The binder covers a mostly helical surface of an ANTAR domain-containing protein from Aurantimonas. An alanine-rich stretch and short glycine-containing loops leave backbone within reach, with leucines and charged side chains alongside.

The target sequence, possibly a single domain of the protein: MDQIQTQALEAVARASAAGSLLIVRQTAARIATANGISSEEHIDELARIIIGEGGRLGVAMEPGLREAIERLKSEGGGSSVAL

The starting binder, an antibody Fv: VH: QVQLQQSDAELVKPGASVKISCKASGYTFTSHQTHWAKQKPEQGLEWIGYILPGNGNTKYNEKFKGKATLTADKSSSTAYMQLNSLTSEDSAVYFCKRGLLGHWGQGTTLTVSS VL: DIQMTQSPASLSVSVGETVTITCRASENIGTYLAWYQQKQGKSPQLLVYAASNLADGVPSRFSGSGSGTQYSLKINSLQSEDFGSYYCQHLRSEPFTFGGGTRLEIK

Numbering is sequential along each chain. Binder residues are marked VH or VL, and unmarked residues belong to the target. The structures and every shift in binding come from computation, and none has been checked by experiment.

## Round 1: VH R98F

With VH R98F, affinity for the target is predicted to decrease. VH Arg98, in CDR-H3, hydrogen-bonds to the Ala17 backbone and rests against Gly19. Phenylalanine cannot donate that bond, which may be why the variant has no reliable placement. The starting design remains the incumbent.

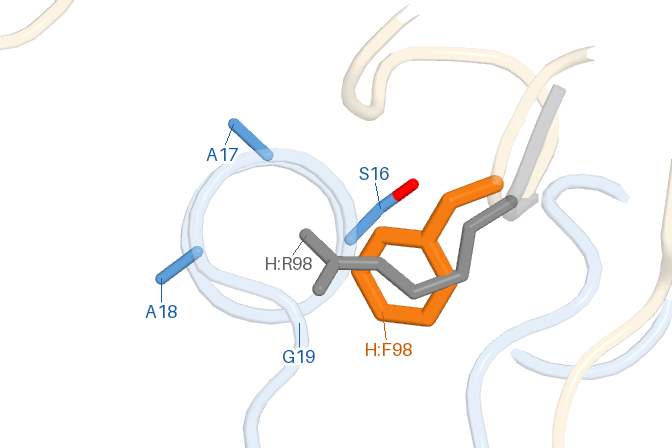
VH R98F beside target Ala17 and Gly19, with the old side chain gray, the new one orange and target residues blue. Dashes in these pictures mark polar contacts in a single prediction; a bond that most other predictions lack is treated as absent in the text.

## Round 2: VH G26K + G99N

Once VH G26K + G99N is introduced, the binder is expected to hold the target more tightly. In CDR-H3, VH Gly99 only grazes the surface, whereas asparagine hydrogen-bonds to the Ser16 backbone and lies against Ser16 and Gly58. Elsewhere, VH Gln33 gains a backbone bond with Gly58, VH Ser31 meets Ala60, and VL Phe96 meets Arg56.

VH position 26, in CDR-H1, makes no lasting contact before or after, so the asparagine is the likelier contributor, though neither change is tested alone. Both enter the incumbent.

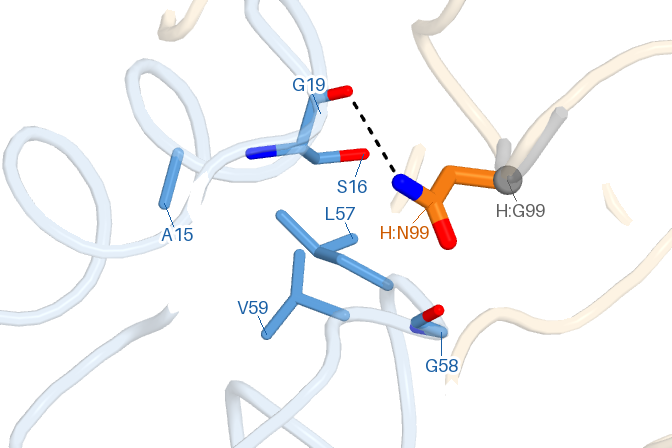
VH G99N with target Ser16, Leu57 and Gly58.

## Round 3: VH H32Q + Q33A

Following VH H32Q + Q33A, modelled binding is reduced. In CDR-H1, glutamine keeps the hold of VH His32 on Gly19 but loses Val59 and Ala60. Alanine keeps the Gly58 contacts of VH Gln33 but drops its hydrogen bond to the Gly55 backbone. Either loss could matter, and the pair is discarded.

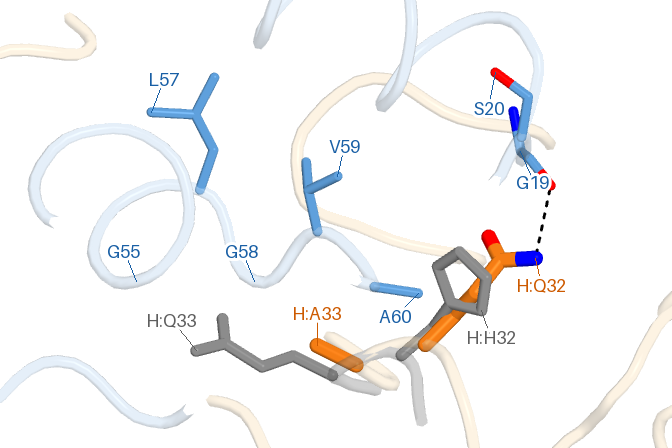
VH H32Q + Q33A with target Gly19, Gly55, Gly58 and Ala60.

## Round 4: VH N99D

With VH N99D, predicted affinity probably decreases. Aspartate still lies against Gly58 but lacks the amide hydrogens of asparagine, a plausible reason it loses the bond to the Ser16 backbone. VH Arg98 picks up Ser16 while releasing Ala18. The incumbent keeps VH Asn99.

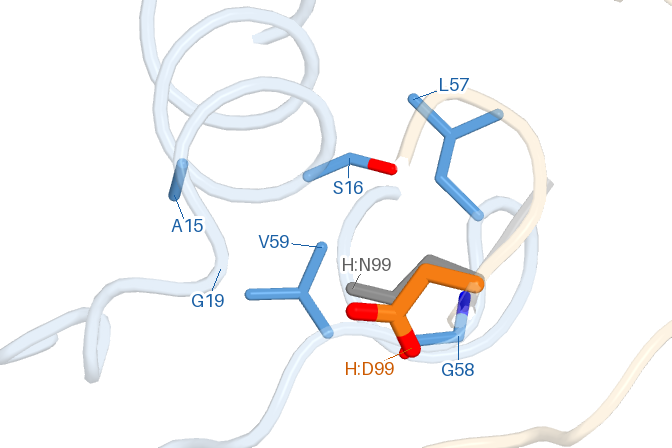
VH N99D with target Ser16 and Gly58.

## Round 5: VH G102L

Once VH G102L is made, the binder is predicted to bind far more loosely. VH Gly102, in CDR-H3, just brushes Ser16 and Ala17, and the leucine variant finds no dependable fit. The loop may need glycine's small size or backbone freedom here. Glycine stays.

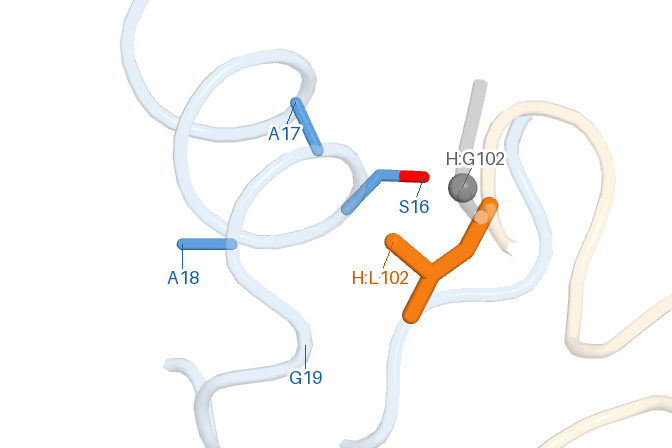
VH G102L with target Ser16 through Gly19.

## Round 6: VL N53R

Following VL N53R, computed binding is reduced. VL Asn53, in CDR-L2, rests against Glu10. Arginine keeps that contact and adds a salt bridge, while VL Phe96 loses Arg56. Exposed salt bridges often gain little over solvation by water, but the contacts do not clearly explain the decline. The change is dropped.

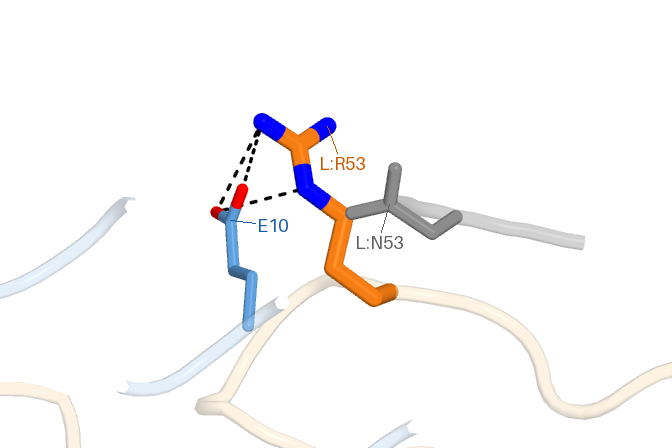
VL N53R with target Glu10.

## Round 7: VL Y49R

With VL Y49R, affinity is expected to fall sharply. The framework residue VL Tyr49 lies across Ala13 and Arg14, and with arginine the binder cannot be placed with confidence. Losing the broad ring is a likely cause, perhaps compounded by positive charge near Arg14. The incumbent stands.

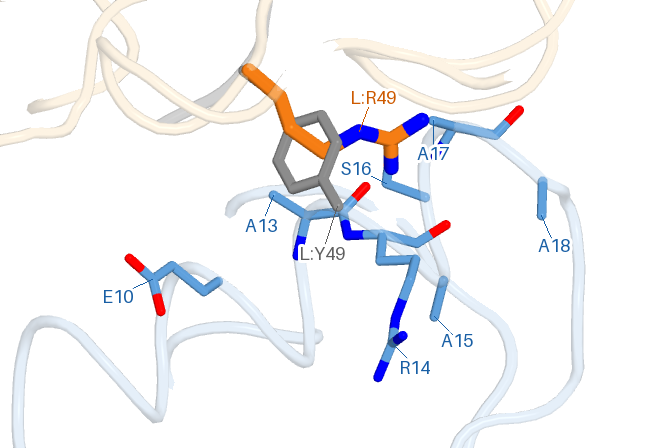
VL Y49R laid onto the earlier design's pose, with target Glu10, Ala13 and Arg14.

## Round 8: VH Q33H

Once VH Q33H is in place, the modelled binder holds the target more loosely. Histidine preserves the Gly58 contacts but loses glutamine's bond to the Gly55 backbone. VH Asn99 also leaves Gly58, VH Leu100 loses its backbone bond with Leu57, and VL Phe96 leaves Arg56, suggesting that the ring unsettles neighbouring loops. Glutamine is retained.

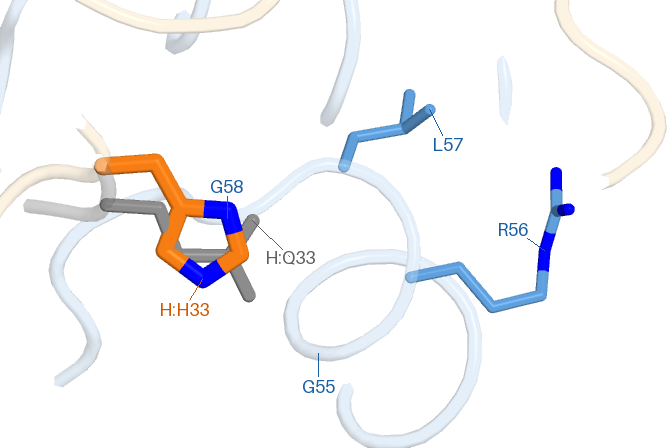
VH Q33H with target Gly55 through Gly58.

## Round 9: VH G102H

Following VH G102H, predicted binding is greatly reduced. Glycine's light contact with Ser16 and Ala17 gives way to an uncertain complex. Histidine and leucine differ chemically yet fare alike, which points to limited room or a required loop shape. The incumbent is unchanged.

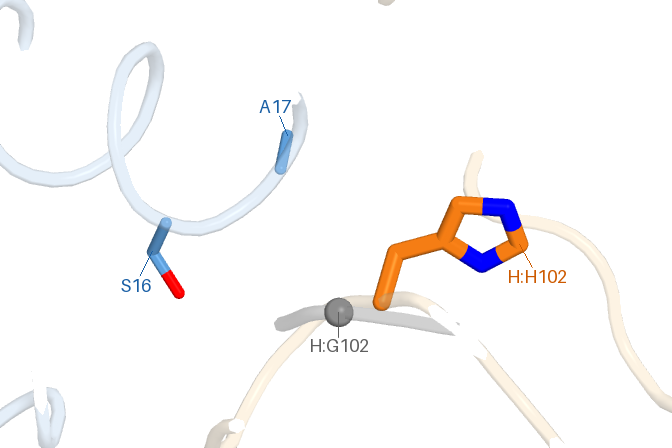
VH G102H with target Ser16 and Ala17.

## Round 10: VL N53S

With VL N53S, affinity is predicted to decrease. The shorter serine scarcely reaches Glu10, against which asparagine sits. Since the longer arginine also loses ground, asparagine may offer a suitable balance of reach and neutral polarity, and it stays.

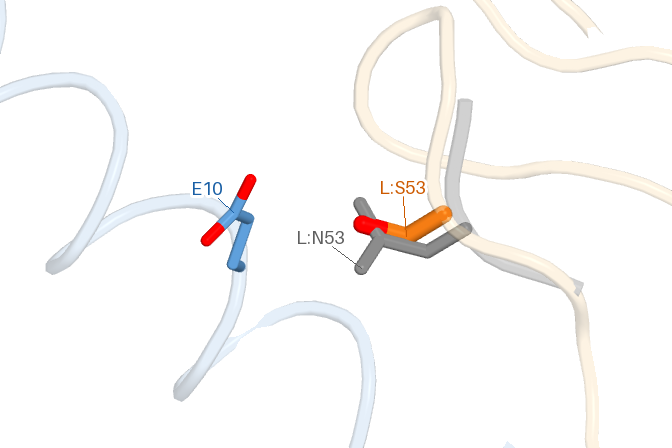
VL N53S with target Glu10.

## Round 11: VH L101N

Once VH L101N is introduced, the binder is expected to bind much more loosely. VH Leu101, in CDR-H3, nestles against Ala13 and Ser16, and its backbone hydrogen-bonds to Ser16. The asparagine variant has no convincing bound arrangement, plausibly because an amide suits this alanine-rich patch poorly. Leucine is kept.

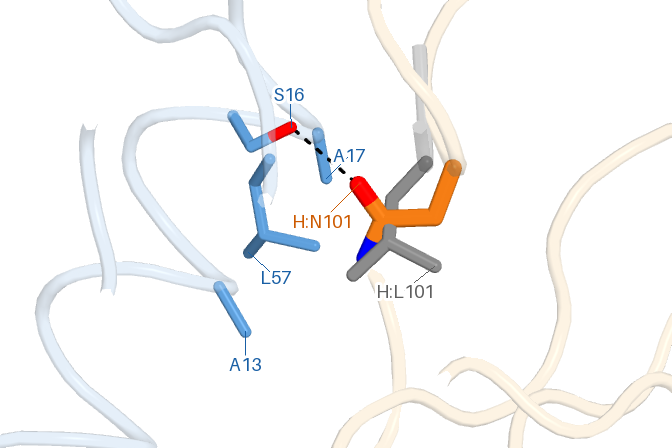
VH L101N with target Ala13, Ser16 and Ala17.

## Round 12: VH L100R

Following VH L100R, computed binding is sharply reduced. VH Leu100, also in CDR-H3, lies against Leu57, and their backbones share a hydrogen bond. Arginine leaves the docking unresolved, perhaps because a long, charged side chain is hard to house beside that leucine. The incumbent holds.

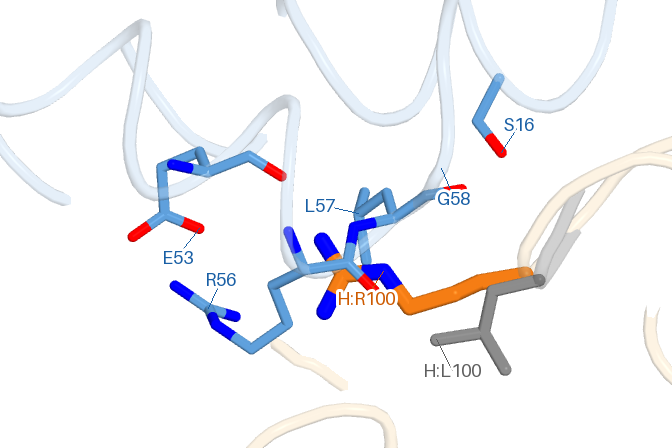
VH L100R laid onto the earlier design's pose, with target Ser16, Arg56 and Leu57.

## Round 13: VL R92Y

With VL R92Y, affinity is predicted to increase. In the incumbent, VL Arg92 of CDR-L3 puts its positive charge near Arg56. The neutral tyrosine makes a backbone hydrogen bond to Arg56, and relief of repulsion likely helps. The gain comes although VH Ser31 and VH His32 stop resting on Ala60 and VH Gln33 loses its Gly55 bond. This variant becomes the incumbent.

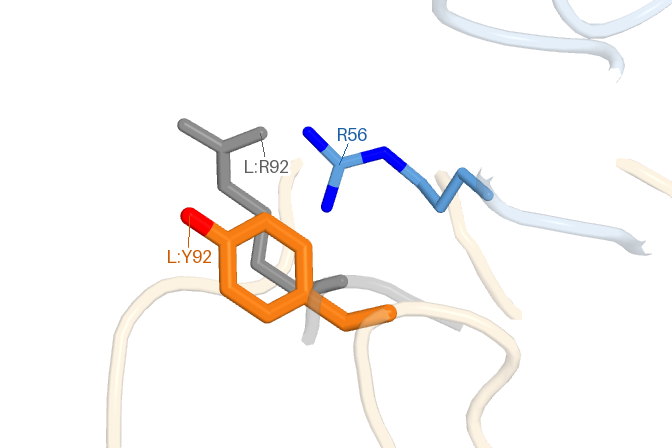
VL R92Y with target Arg56.

## Round 14: VL Y49V

Once VL Y49V is made, the binder is modelled as binding far more loosely. VL Tyr49 now spans Glu10, Ala13 and Arg14 and hydrogen-bonds to Arg14, while valine yields no trustworthy placement. Hydrophobicity alone appears insufficient without tyrosine's reach, ring or hydroxyl. Tyrosine remains.

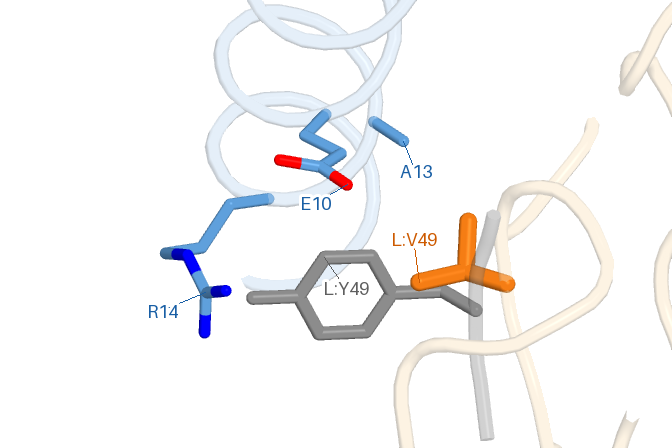
VL Y49V with target Glu10, Ala13 and Arg14.

## Round 15: VL T31L

Following VL T31L, predicted binding is enhanced. VL Thr31, in CDR-L1, only skims Thr6 and Leu9. The longer leucine settles against Thr6, probably burying more nonpolar surface at the edge of the site. It joins the incumbent.

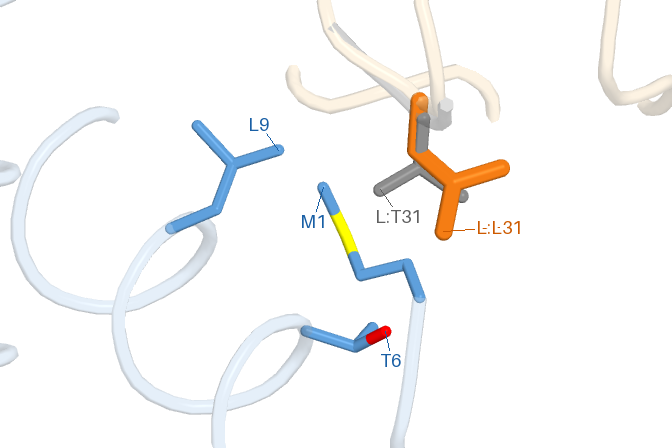
VL T31L with target Met1, Thr6 and Leu9.

## Round 16: VH L100Q + VL A50S

With VH L100Q + VL A50S, affinity is expected to drop steeply. VH Leu100 now only brushes Ser16 and Leu57, while VL Ala50, in CDR-L2, sits against Leu9 and Glu10. The variant has no reliable fit. Both changes add polarity and either could be responsible, so neither is carried forward.

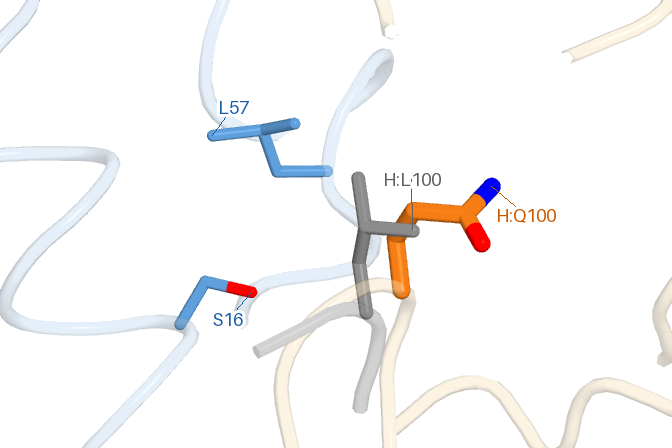
VH L100Q with target Ser16 and Leu57.

## Round 17: VH L100I + VL L91F

Once VH L100I + VL L91F is introduced, the binder is predicted to bind far more loosely. Both leucines touch the target only lightly, VH Leu100 at Ser16 and Leu57 and VL Leu91, in CDR-L3, at Arg56 and Leu57. Such faint contacts do not explain why the complex becomes uncertain, though altered branching or bulk might distort the loops. Both leucines stay.

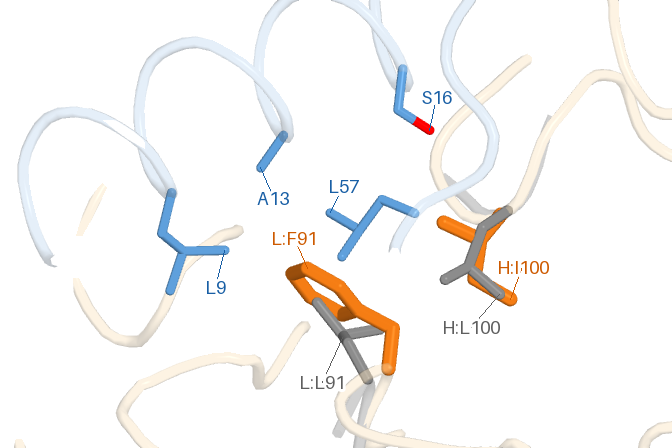
VH L100I + VL L91F laid onto the earlier design's pose, with target Leu9, Ala13, Ser16 and Leu57.

## Round 18: VH H32N + G102D

Following VH H32N + G102D, modelled binding is greatly reduced. VH His32 rests on Gly19 and hydrogen-bonds to its backbone, VH Gly102 skims Ser16 and Ala17, and the variant finds no settled position. Earlier rounds make the loss of glycine the likelier cause, although replacing histidine may contribute. The incumbent stands.

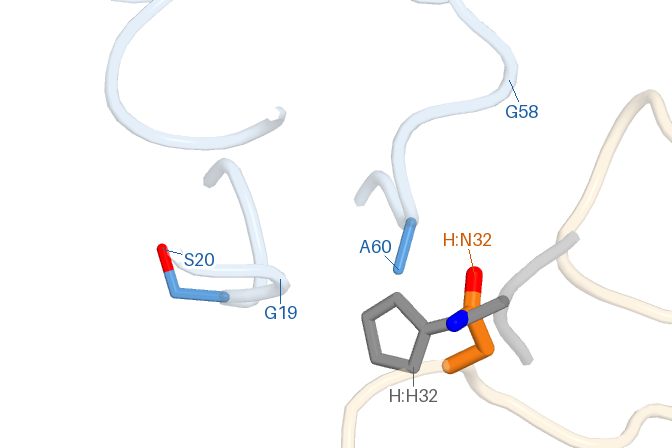
VH H32N with target Gly19, Ser20, Gly58 and Ala60.

## The resulting design

The best design carries VH G26K + G99N and VL T31L + R92Y, and its predicted binding is far better than that of the start.

Its sequence: VH: QVQLQQSDAELVKPGASVKISCKASKYTFTSHQTHWAKQKPEQGLEWIGYILPGNGNTKYNEKFKGKATLTADKSSSTAYMQLNSLTSEDSAVYFCKRNLLGHWGQGTTLTVSS VL: DIQMTQSPASLSVSVGETVTITCRASENIGLYLAWYQQKQGKSPQLLVYAASNLADGVPSRFSGSGSGTQYSLKINSLQSEDFGSYYCQHLYSEPFTFGGGTRLEIK

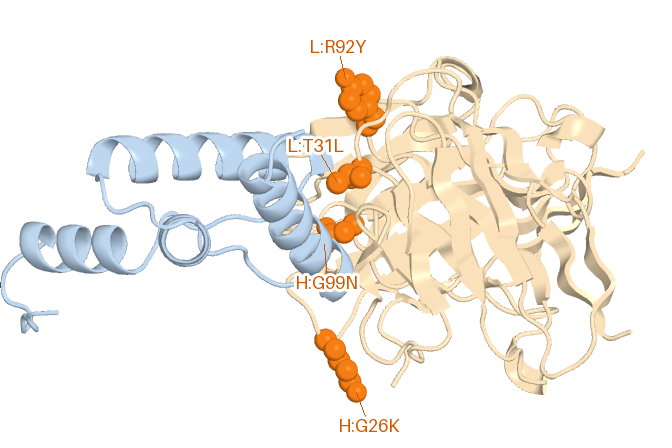
The whole final complex, with the target pale blue, the binder pale orange and side chains that differ from the start as orange spheres.

## What this target wants

The predictions favor hydrogen-bond donors facing the backbone from Ser16 to Gly19, supplied by VH His32, VH Arg98 and VH Asn99, with VH Gln33 against Gly58. Along the adjoining helix they favor nonpolar or aromatic cover: VH Leu101 on Ala13 and Ala17, VL Tyr49 across Glu10, Ala13 and Arg14, and VL Leu31 on Thr6. VL Ala50 and VL Tyr32 also cover Leu9, the latter bonding to Glu53, though neither is tested alone.

Beside the target's charges, neutral residues fare best among those tried: VL Tyr92 near Arg56 and VL Asn53 on Glu10. The predictions argue against placing positive charge near the target's arginines, removing donors at VH positions 98 and 99, making VH Leu100 or VH Leu101 charged or polar, giving up the ring of VL Tyr49, and adding bulk at VH Gly102.